The target is an SGNH/GDSL hydrolase family protein from Bacilli.

Target sequence: MEALQTKLQLKHKIYNRGIRAMTTADELAHMDTLIFELQPSILFLQIGANDMSFNLPEETMMHNYDQIMTLIANKLPNTQVYIMAYYPINTVADFNPTDDPHPNVAQHRTNAMTMAANIKVKALATKHNFDFIDLNAGLTDTAGNLKKTLTFDGLHPLPAGYDIIFNNMLPYLK

Starting binder sequence: MIEILLLDPSIDYDANTEVDLYYDEEKNIASMYLVDEDGEEHLIKEIKVPLEEAYLEAVKYALYGGFEDSIYSI

Modelled complex:
């Protein structure tokens, strides 16, 4: 056992605080435990997709996101913050093999609405001097929808979809 | 030293995952551990890659850390 070999090791902590079905209101209510206790050097944040899926008012979503960003700017002044564009979705492909049209969990959310929301989120990120990043290159078909092969329900990326997203993330991990 | 926080609720599971990455700069060897509820480290893998690629592997594992608990599991 060579104690000298451990002498040059660098320890890094990588946290995933993704929680199913979380909205901007849920995020805002729990930021201390989710984010501020950790004091990360780099934060990758995407929130609001579930607000749209649950048909919650966009104005409320954007107001909450503005408050979230305000708190981040105040409490994490030394953190590199990346605000992520929402992933594309696919509400046009059939993911249910039966004749009964499958209810898409996000029946209230379209790809066009999701992409339009990115414009508003980018404006908020700019207002707070955060970087807005788009990791979606390679995720879409020629119509601009999330590729059917990268999702099981049109909303959630499969591991193959996340492999694409991670490869696009590499420049921001330096 | 570097702590990366991913907050992406587009996932279909509760992640709440920590990956500890130890990196040997002389050998370019990354040792990656999944941290359990009791704070105990469990070795995932060791790989010889540049540090940036080690971060990417750790991020990938932190996102997939609930892999066995997810409907995404294949």
């Amino acid at each position: 056992m060579e104690a000298l070999q451990t002498k040059l090791q660098l320890k890094h902590k990588i946290y995933n605080r993704g929680i199913r079905a979380m909205t901007t209101a849920d995020e805002l209510a729990h930021m201390d435990t989710l984010i501020f206790e950790l004091q990360p050097s780099i934060l990758f944040l995407q929130i609001g997709a579930n607000d749209m899926s649950f048909n919650l008012p966009e104005e409320t979503m954007m107001h909450n996101y503005d408050q979230i960003m305000t708190l981040i700017a105040n409490k994490l002044p030394n953190t590199q913050v990346y605000i992520m564009a929402y992933y594309p979705i696919n509400t046009v492909a059939d993911f249910n093999p039966t004749d009964d049209p499958h209810p898409n969990v996000a029946q209230h959310r379209t790809n066009a609405m999701t992409m339009a929301a990115n414009i508003k989120v980018k404006a908020l990120a700019t207002k707070h001097n955060f970087d807005f990043i788009d990791l979606n290159a390679g995720l879409t078909d020629t119509a601009g929808n999330l590729k059917k092969t990268l999702t099981f329900d049109g909303l959630h990326p499969l591991p193959a979809g996340y492999d694409i997203i991670f490869n696009n993330m590499l420049p921001y991990l330096k | 030293m570097i702590e990366i926080l991913l907050l992406d609720p587009s996932i279909d599971y509760d992640a709440n995952t920590e990956v500890d990455l130890y990196y040997d700069e002389e050998k370019n060897i990354a040792s990656m551990y999944l941290v359990d509820e009791d704070g105990e480290e469990h070795l995932i893998k060791e790989i010889k890659v540049p540090l940036e690629e080690a971060y990417l592997e750790a991020v990938k594992y932190a996102l997939y850390g609930g892999f066995e608990d997810s409907i995404y599991s294949i």

All structures and binding outcomes described here are computed, and none rests on experimental measurement.

## Mutant 1: L7F/E25R

In the starting binder, which serves as the reference until a mutant surpasses it, first-strand L7 lies against target R17, E27, I35 and L45, and loop residue E25 touches target L10. The replacements are not predicted to change binding, and neither is kept. F7 additionally reaches target M22 and L34, while R25 stays against L10. The site seems to accommodate a ring without rewarding it.

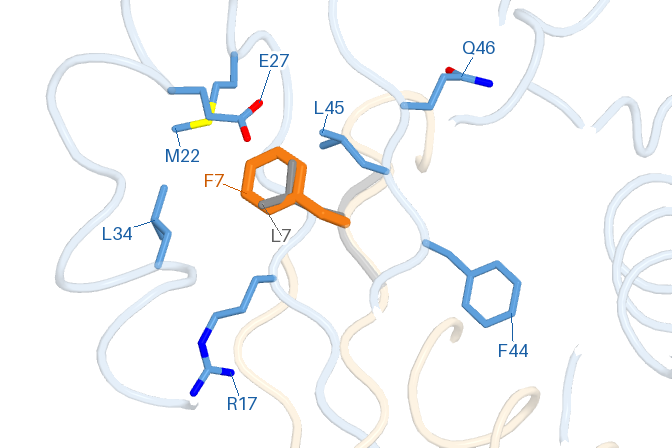
Binder L7F near target R17, M22, L34 and L45, with the old side chain gray, the new one orange and target residues blue. Only one of the repeated predictions is pictured each time, with dashes for its possible hydrogen bonds; the discussion ignores those that don't recur across predictions.

## Mutant 2: L6F/E25R

Binder L6, in the first strand, pairs through its backbone with target Y15 and R17 and rests on F44; binder E25 touches target L10. Modelled engagement of the target persists unchanged, so the reference stands. F6 adds contact with target I14 and M169, and R25 forms a backbone hydrogen bond with target L8. Leucine may already supply enough hydrophobic surface here.

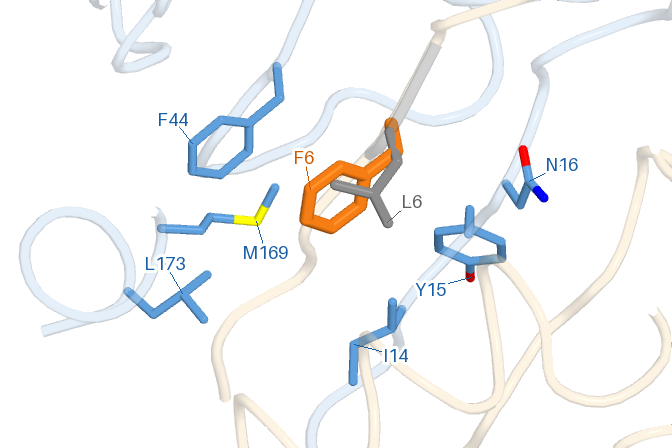
Binder L6F with target I14, F44 and M169.

## Mutant 3: L21Y/L56A

Binder L21, in the second strand, contacts target H12 and I14, while helical L56 lies against target F166, L170 and L173. Predicted affinity is similar to that of the reference, which is retained. Y21 trades target I14 for K11, and A56 only grazes target F166 and L170. Either the leucine packing is dispensable or the two changes offset each other.

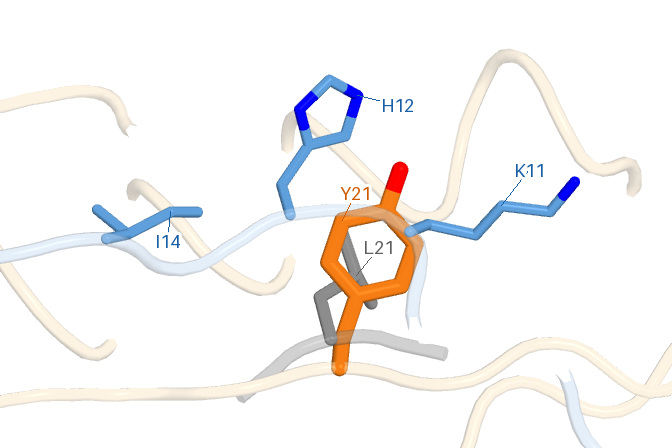
Binder L21Y with target K11, H12 and I14.

## Mutant 4: Y23F

Binder Y23, in the second strand, forms a backbone hydrogen bond with target L10. No change in binding is predicted, and tyrosine stays. F23 keeps the same bond, which suggests that the hydroxyl contributes little.

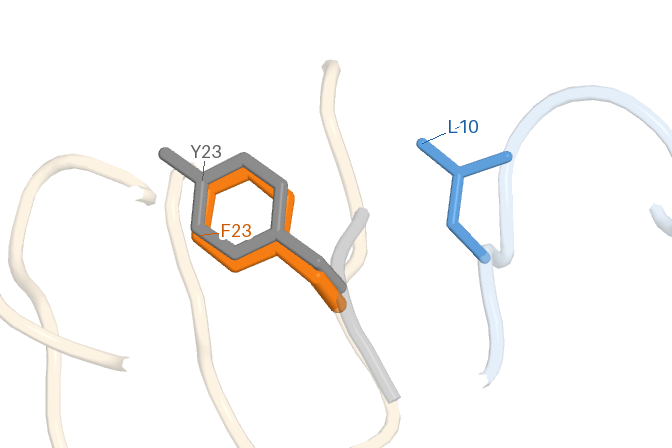
Binder Y23F beside target L10.

## Mutant 5: L63A

On the binder helix, L63 sits against target Y162 and F166. The replacement is predicted to help binding, and this mutant becomes the reference. A63 retains only F166, while binder loop residues S10 and I11 gain backbone hydrogen bonds to target Y162. A smaller side chain plausibly leaves room for that tyrosine to meet the loop.

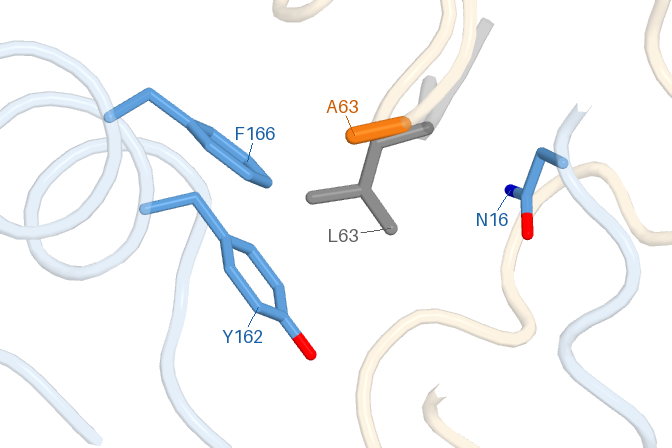
Binder L63A with target N16, Y162 and F166.

## Mutant 6: P9W/L21S

Binder P9, in the loop after the first strand, touches target M22 and I47, and binder L21 rests on target H12. Modelled engagement wanes, and the pair is discarded. W9 leaves the proline's partners and merely brushes target N16, G18, Q46 and Y162. S21 maintains backbone pairing but loses the packing. A poorly fitting indole, the lost leucine surface or both could be responsible.

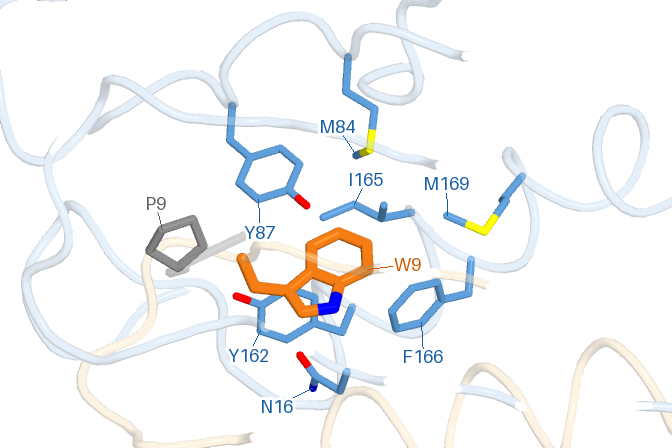
Binder P9W with target N16, Y87, Y162 and F166.

## Mutant 7: I11T/T17I

Binder loop residue I11 lies against target Y162 and hydrogen-bonds to it through the backbone; second-strand T17 pairs with target N16. Predicted affinity is close to that of the reference, and neither replacement is adopted. T11 makes only glancing contacts, whereas I17 preserves the pairing. A backbone bond gained between binder A15 and target G18 may compensate for the loss.

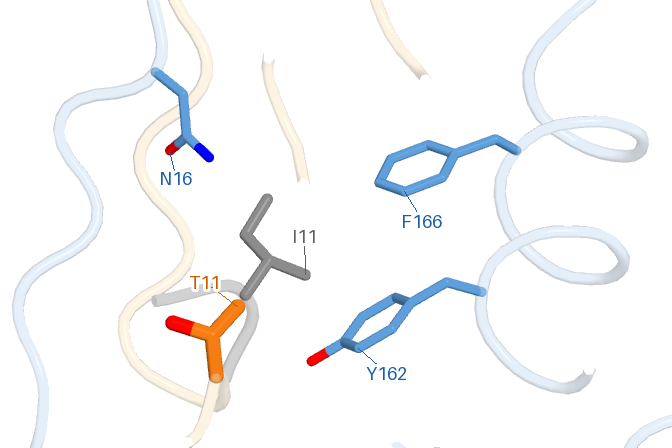
Binder I11T with target N16, Y162 and F166.

## Mutant 8: V19I

Binder V19, in the second strand, pairs through its backbone with target I14. The predicted change in binding is an increase, and V19I joins L63A in the reference. The isoleucine makes the same bond and nothing new, so the contacts do not explain the gain.

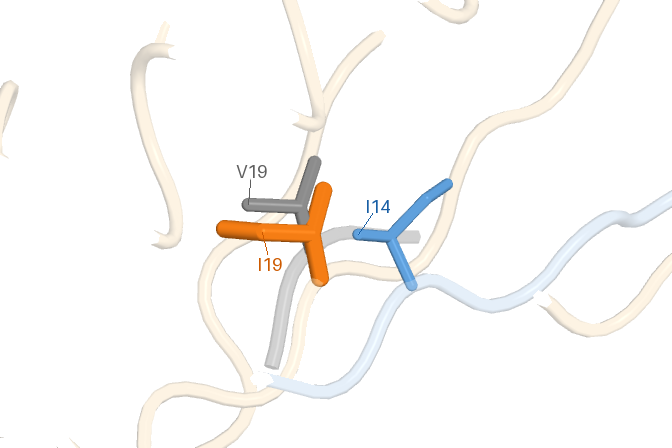
Binder V19I beside target I14.

## Mutant 9: A63S/Y64V

On the binder helix, A63 touches target F166, while Y64 lies against target P159, Y162 and F166 and hydrogen-bonds to D163. The pair is predicted to hurt binding and is dropped. S63 adds a hydrogen bond to target N16, but V64 has no persistent contact with the target. Loss of the tyrosine's reach is a likely cause, although neither replacement is tested alone.

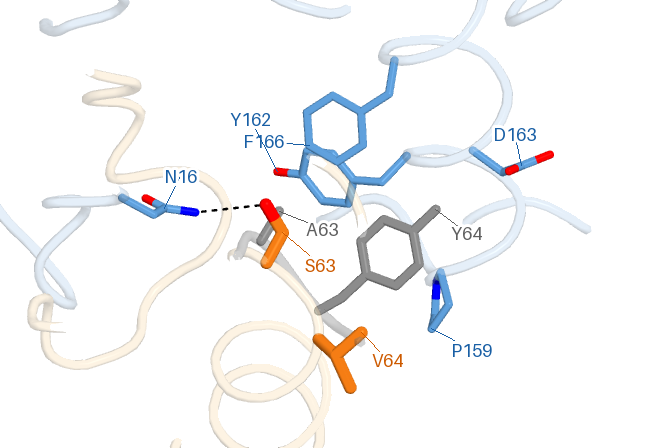
Binder A63S/Y64V with target N16, P159, Y162, D163 and F166.

## Mutant 10: K60P

In the reference, helical binder residue K60 forms a salt bridge with target D163, hydrogen-bonds to N167 and lies against F166. Modelled engagement falls sharply, so lysine stays. P60 keeps only the F166 contact. Besides removing the polar interactions, proline lacks the amide hydrogen that a helix needs and probably disturbs this one.

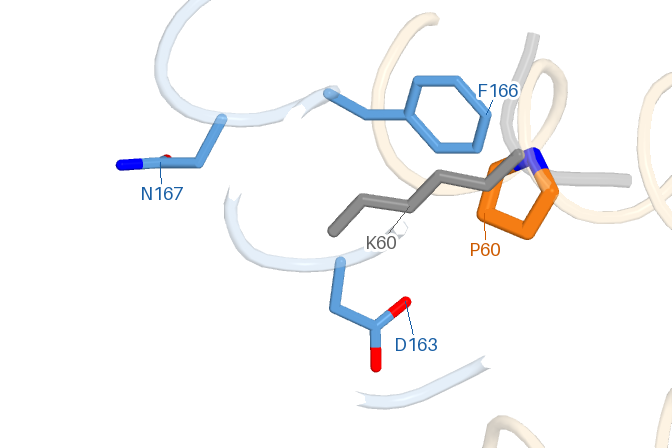
Binder K60P with target D163, F166 and N167.

## Mutant 11: A15V/Y23N

Binder loop residue A15 lightly contacts target N16 and G18, and binder Y23 now only skims target L10 and H12. Predicted affinity is lower than that of the reference, which stands. V15 has no lasting target contact, N23 grazes target K7 and L10, and binder N16 loses its backbone pairing with target N16. Branching in the loop or removal of the aromatic ring might account for the decline.

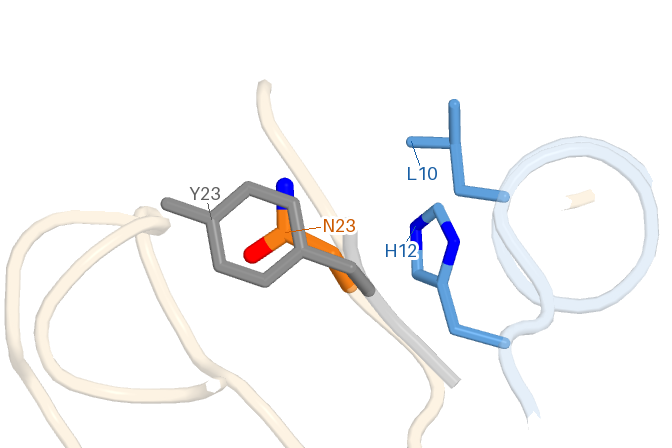
Binder Y23N with target L10 and H12.

## Mutant 12: P9H/D12P

Within the binder loop, P9 touches target M22 and I47, while D12 forms a salt bridge with target R20 and contacts H156. An increase in binding is predicted, and both replacements enter the reference.

H9 keeps the proline's partners and adds target G18 and I19. Its side chain hydrogen-bonds to target E27 and the backbone of target I19, and its own backbone bonds to target Q46 and N50. P12 gives up the salt bridge and settles against target F152 and H156. Histidine appears to suit a site offering both packing and polar partners, and proline may stiffen the loop, but their contributions cannot be separated.

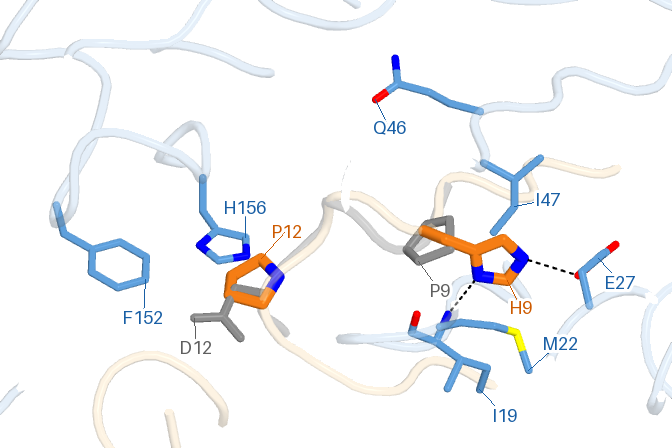
Binder P9H/D12P with target I19, M22, E27, Q46, I47, F152 and H156.

## Mutant 13: Y23L

Binder Y23 sits at the margin of the interface, in light contact with target L10 and H12. Leucine is predicted to hurt binding and is not kept. L23 does pack against target H12, so its contacts offer no clear explanation. Since phenylalanine is tolerated and the asparagine-containing mutant fares worse, an aromatic ring may help to support this strand.

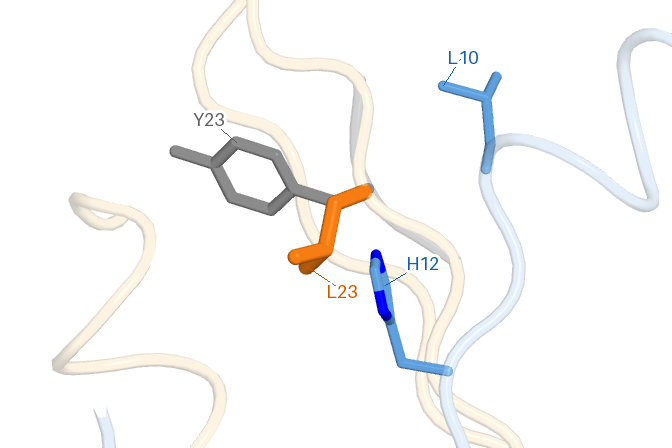
Binder Y23L with target L10 and H12.

## Mutant 14: S10D

Binder loop residue S10 hydrogen-bonds to target Q46 and rests on Y87. Engagement weakens in the model, and serine is retained. D10 contacts target A49 and Y87 and gains a salt bridge with R109, but the Q46 bond disappears. The new ion pair may not repay that loss and the cost of stripping water from a carboxylate.

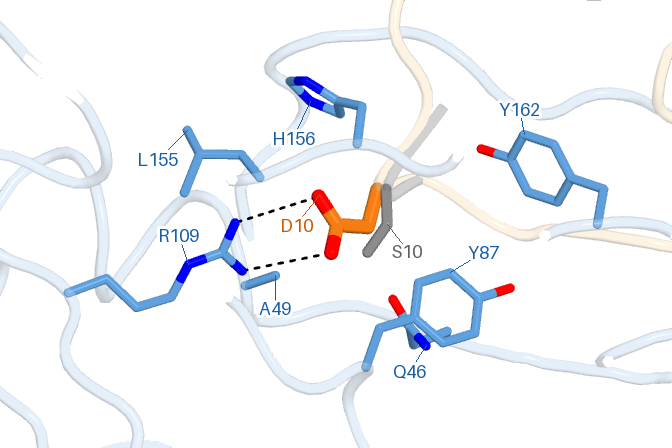
Binder S10D with target Q46, A49, Y87 and R109.

## Mutant 15: D20A

Binder D20, in the second strand, forms salt bridges with target K11 and K13. Predicted affinity drops below that of the reference, so aspartate remains. A20 makes only faint contact with target K11 and H12. The likely cost is the removal of a negative charge that complements the lysines.

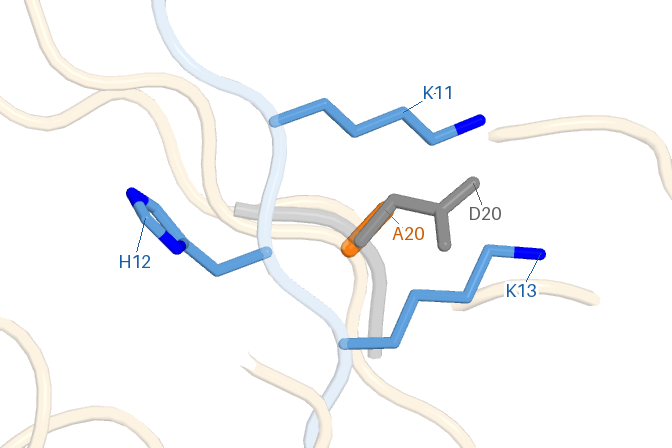
Binder D20A with target K11, H12 and K13.

## Mutant 16: L6Y

Binder L6 now touches target N16 and F166, while still pairing with Y15 and R17. The computed change in binding is a decrease, and leucine is kept. Y6 contacts target M84, F166 and M169 and hydrogen-bonds to Y87, but binder I11 loses target Y162 and binder K60 loses its salt bridge to target D163. Phenylalanine is tolerated in an earlier background, so the added hydroxyl may be what unsettles this largely hydrophobic site.

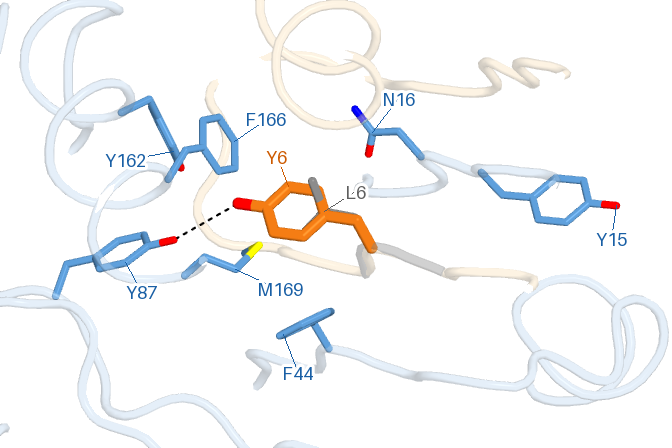
Binder L6Y with target Y87, Y162, F166 and M169.

## Mutant 17: E3D/K60L

Binder E3, in the first strand, touches target K13 and pairs with S41 and I42; binder K60 engages target D163, F166 and N167. The replacements are predicted to hurt binding and are not adopted. D3 keeps its contacts and adds a bond to the backbone of target K13, whereas L60 retains only F166. Loss of the lysine's polar interactions would agree with K60P, although E3D may contribute.

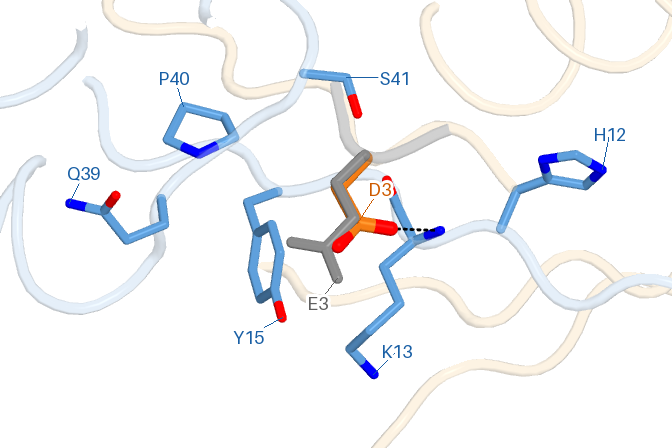
Binder E3D with target K13, P40 and S41.

## The final design

The best design is L63A/V19I/P9H/D12P. It is predicted to bind far better than the starting binder, and its interface is modelled with confidence.

Final binder sequence: MIEILLLDHSIPYDANTEIDLYYDEEKNIASMYLVDEDGEEHLIKEIKVPLEEAYLEAVKYAAYGGFEDSIYSI

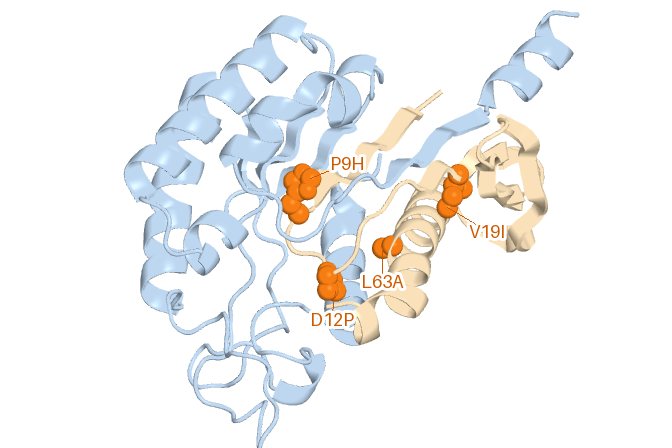
The final complex, with the target pale blue, the binder pale orange and the side chains that differ from the start as orange spheres.

## What the target asks of a binder

The predictions favor an interface built on backbone pairing. Binder residues 2 to 7 run between target segments K13 to R17 and S41 to Q46, with hydrophobic side chains at 4 to 7, and the second strand pairs along target H12 to N16. On that strand, the models prefer isoleucine at 19, an acidic residue at 20 facing target K11 and K13, and an aromatic ring at 23.

In the binder loop, the favored combination is histidine at 9, able to pack and hydrogen-bond near target M22 and E27, with proline at 12 and a small, neutral serine at 10. The binder helix covers target F166 and does best with lysine at 60 and tyrosine at 64, both reaching target D163, and a compact alanine at 63.

The predictions argue most strongly against proline at binder position 60, and also against tyrosine at 6, aspartate at 10, alanine at 20 and leucine at 23. Tryptophan at 9 and valine at 64 are suspect, though each is seen only alongside another replacement. Added contacts alone are a poor guide, since larger rings at 6 and 7 touch more of the target with no predicted gain in binding.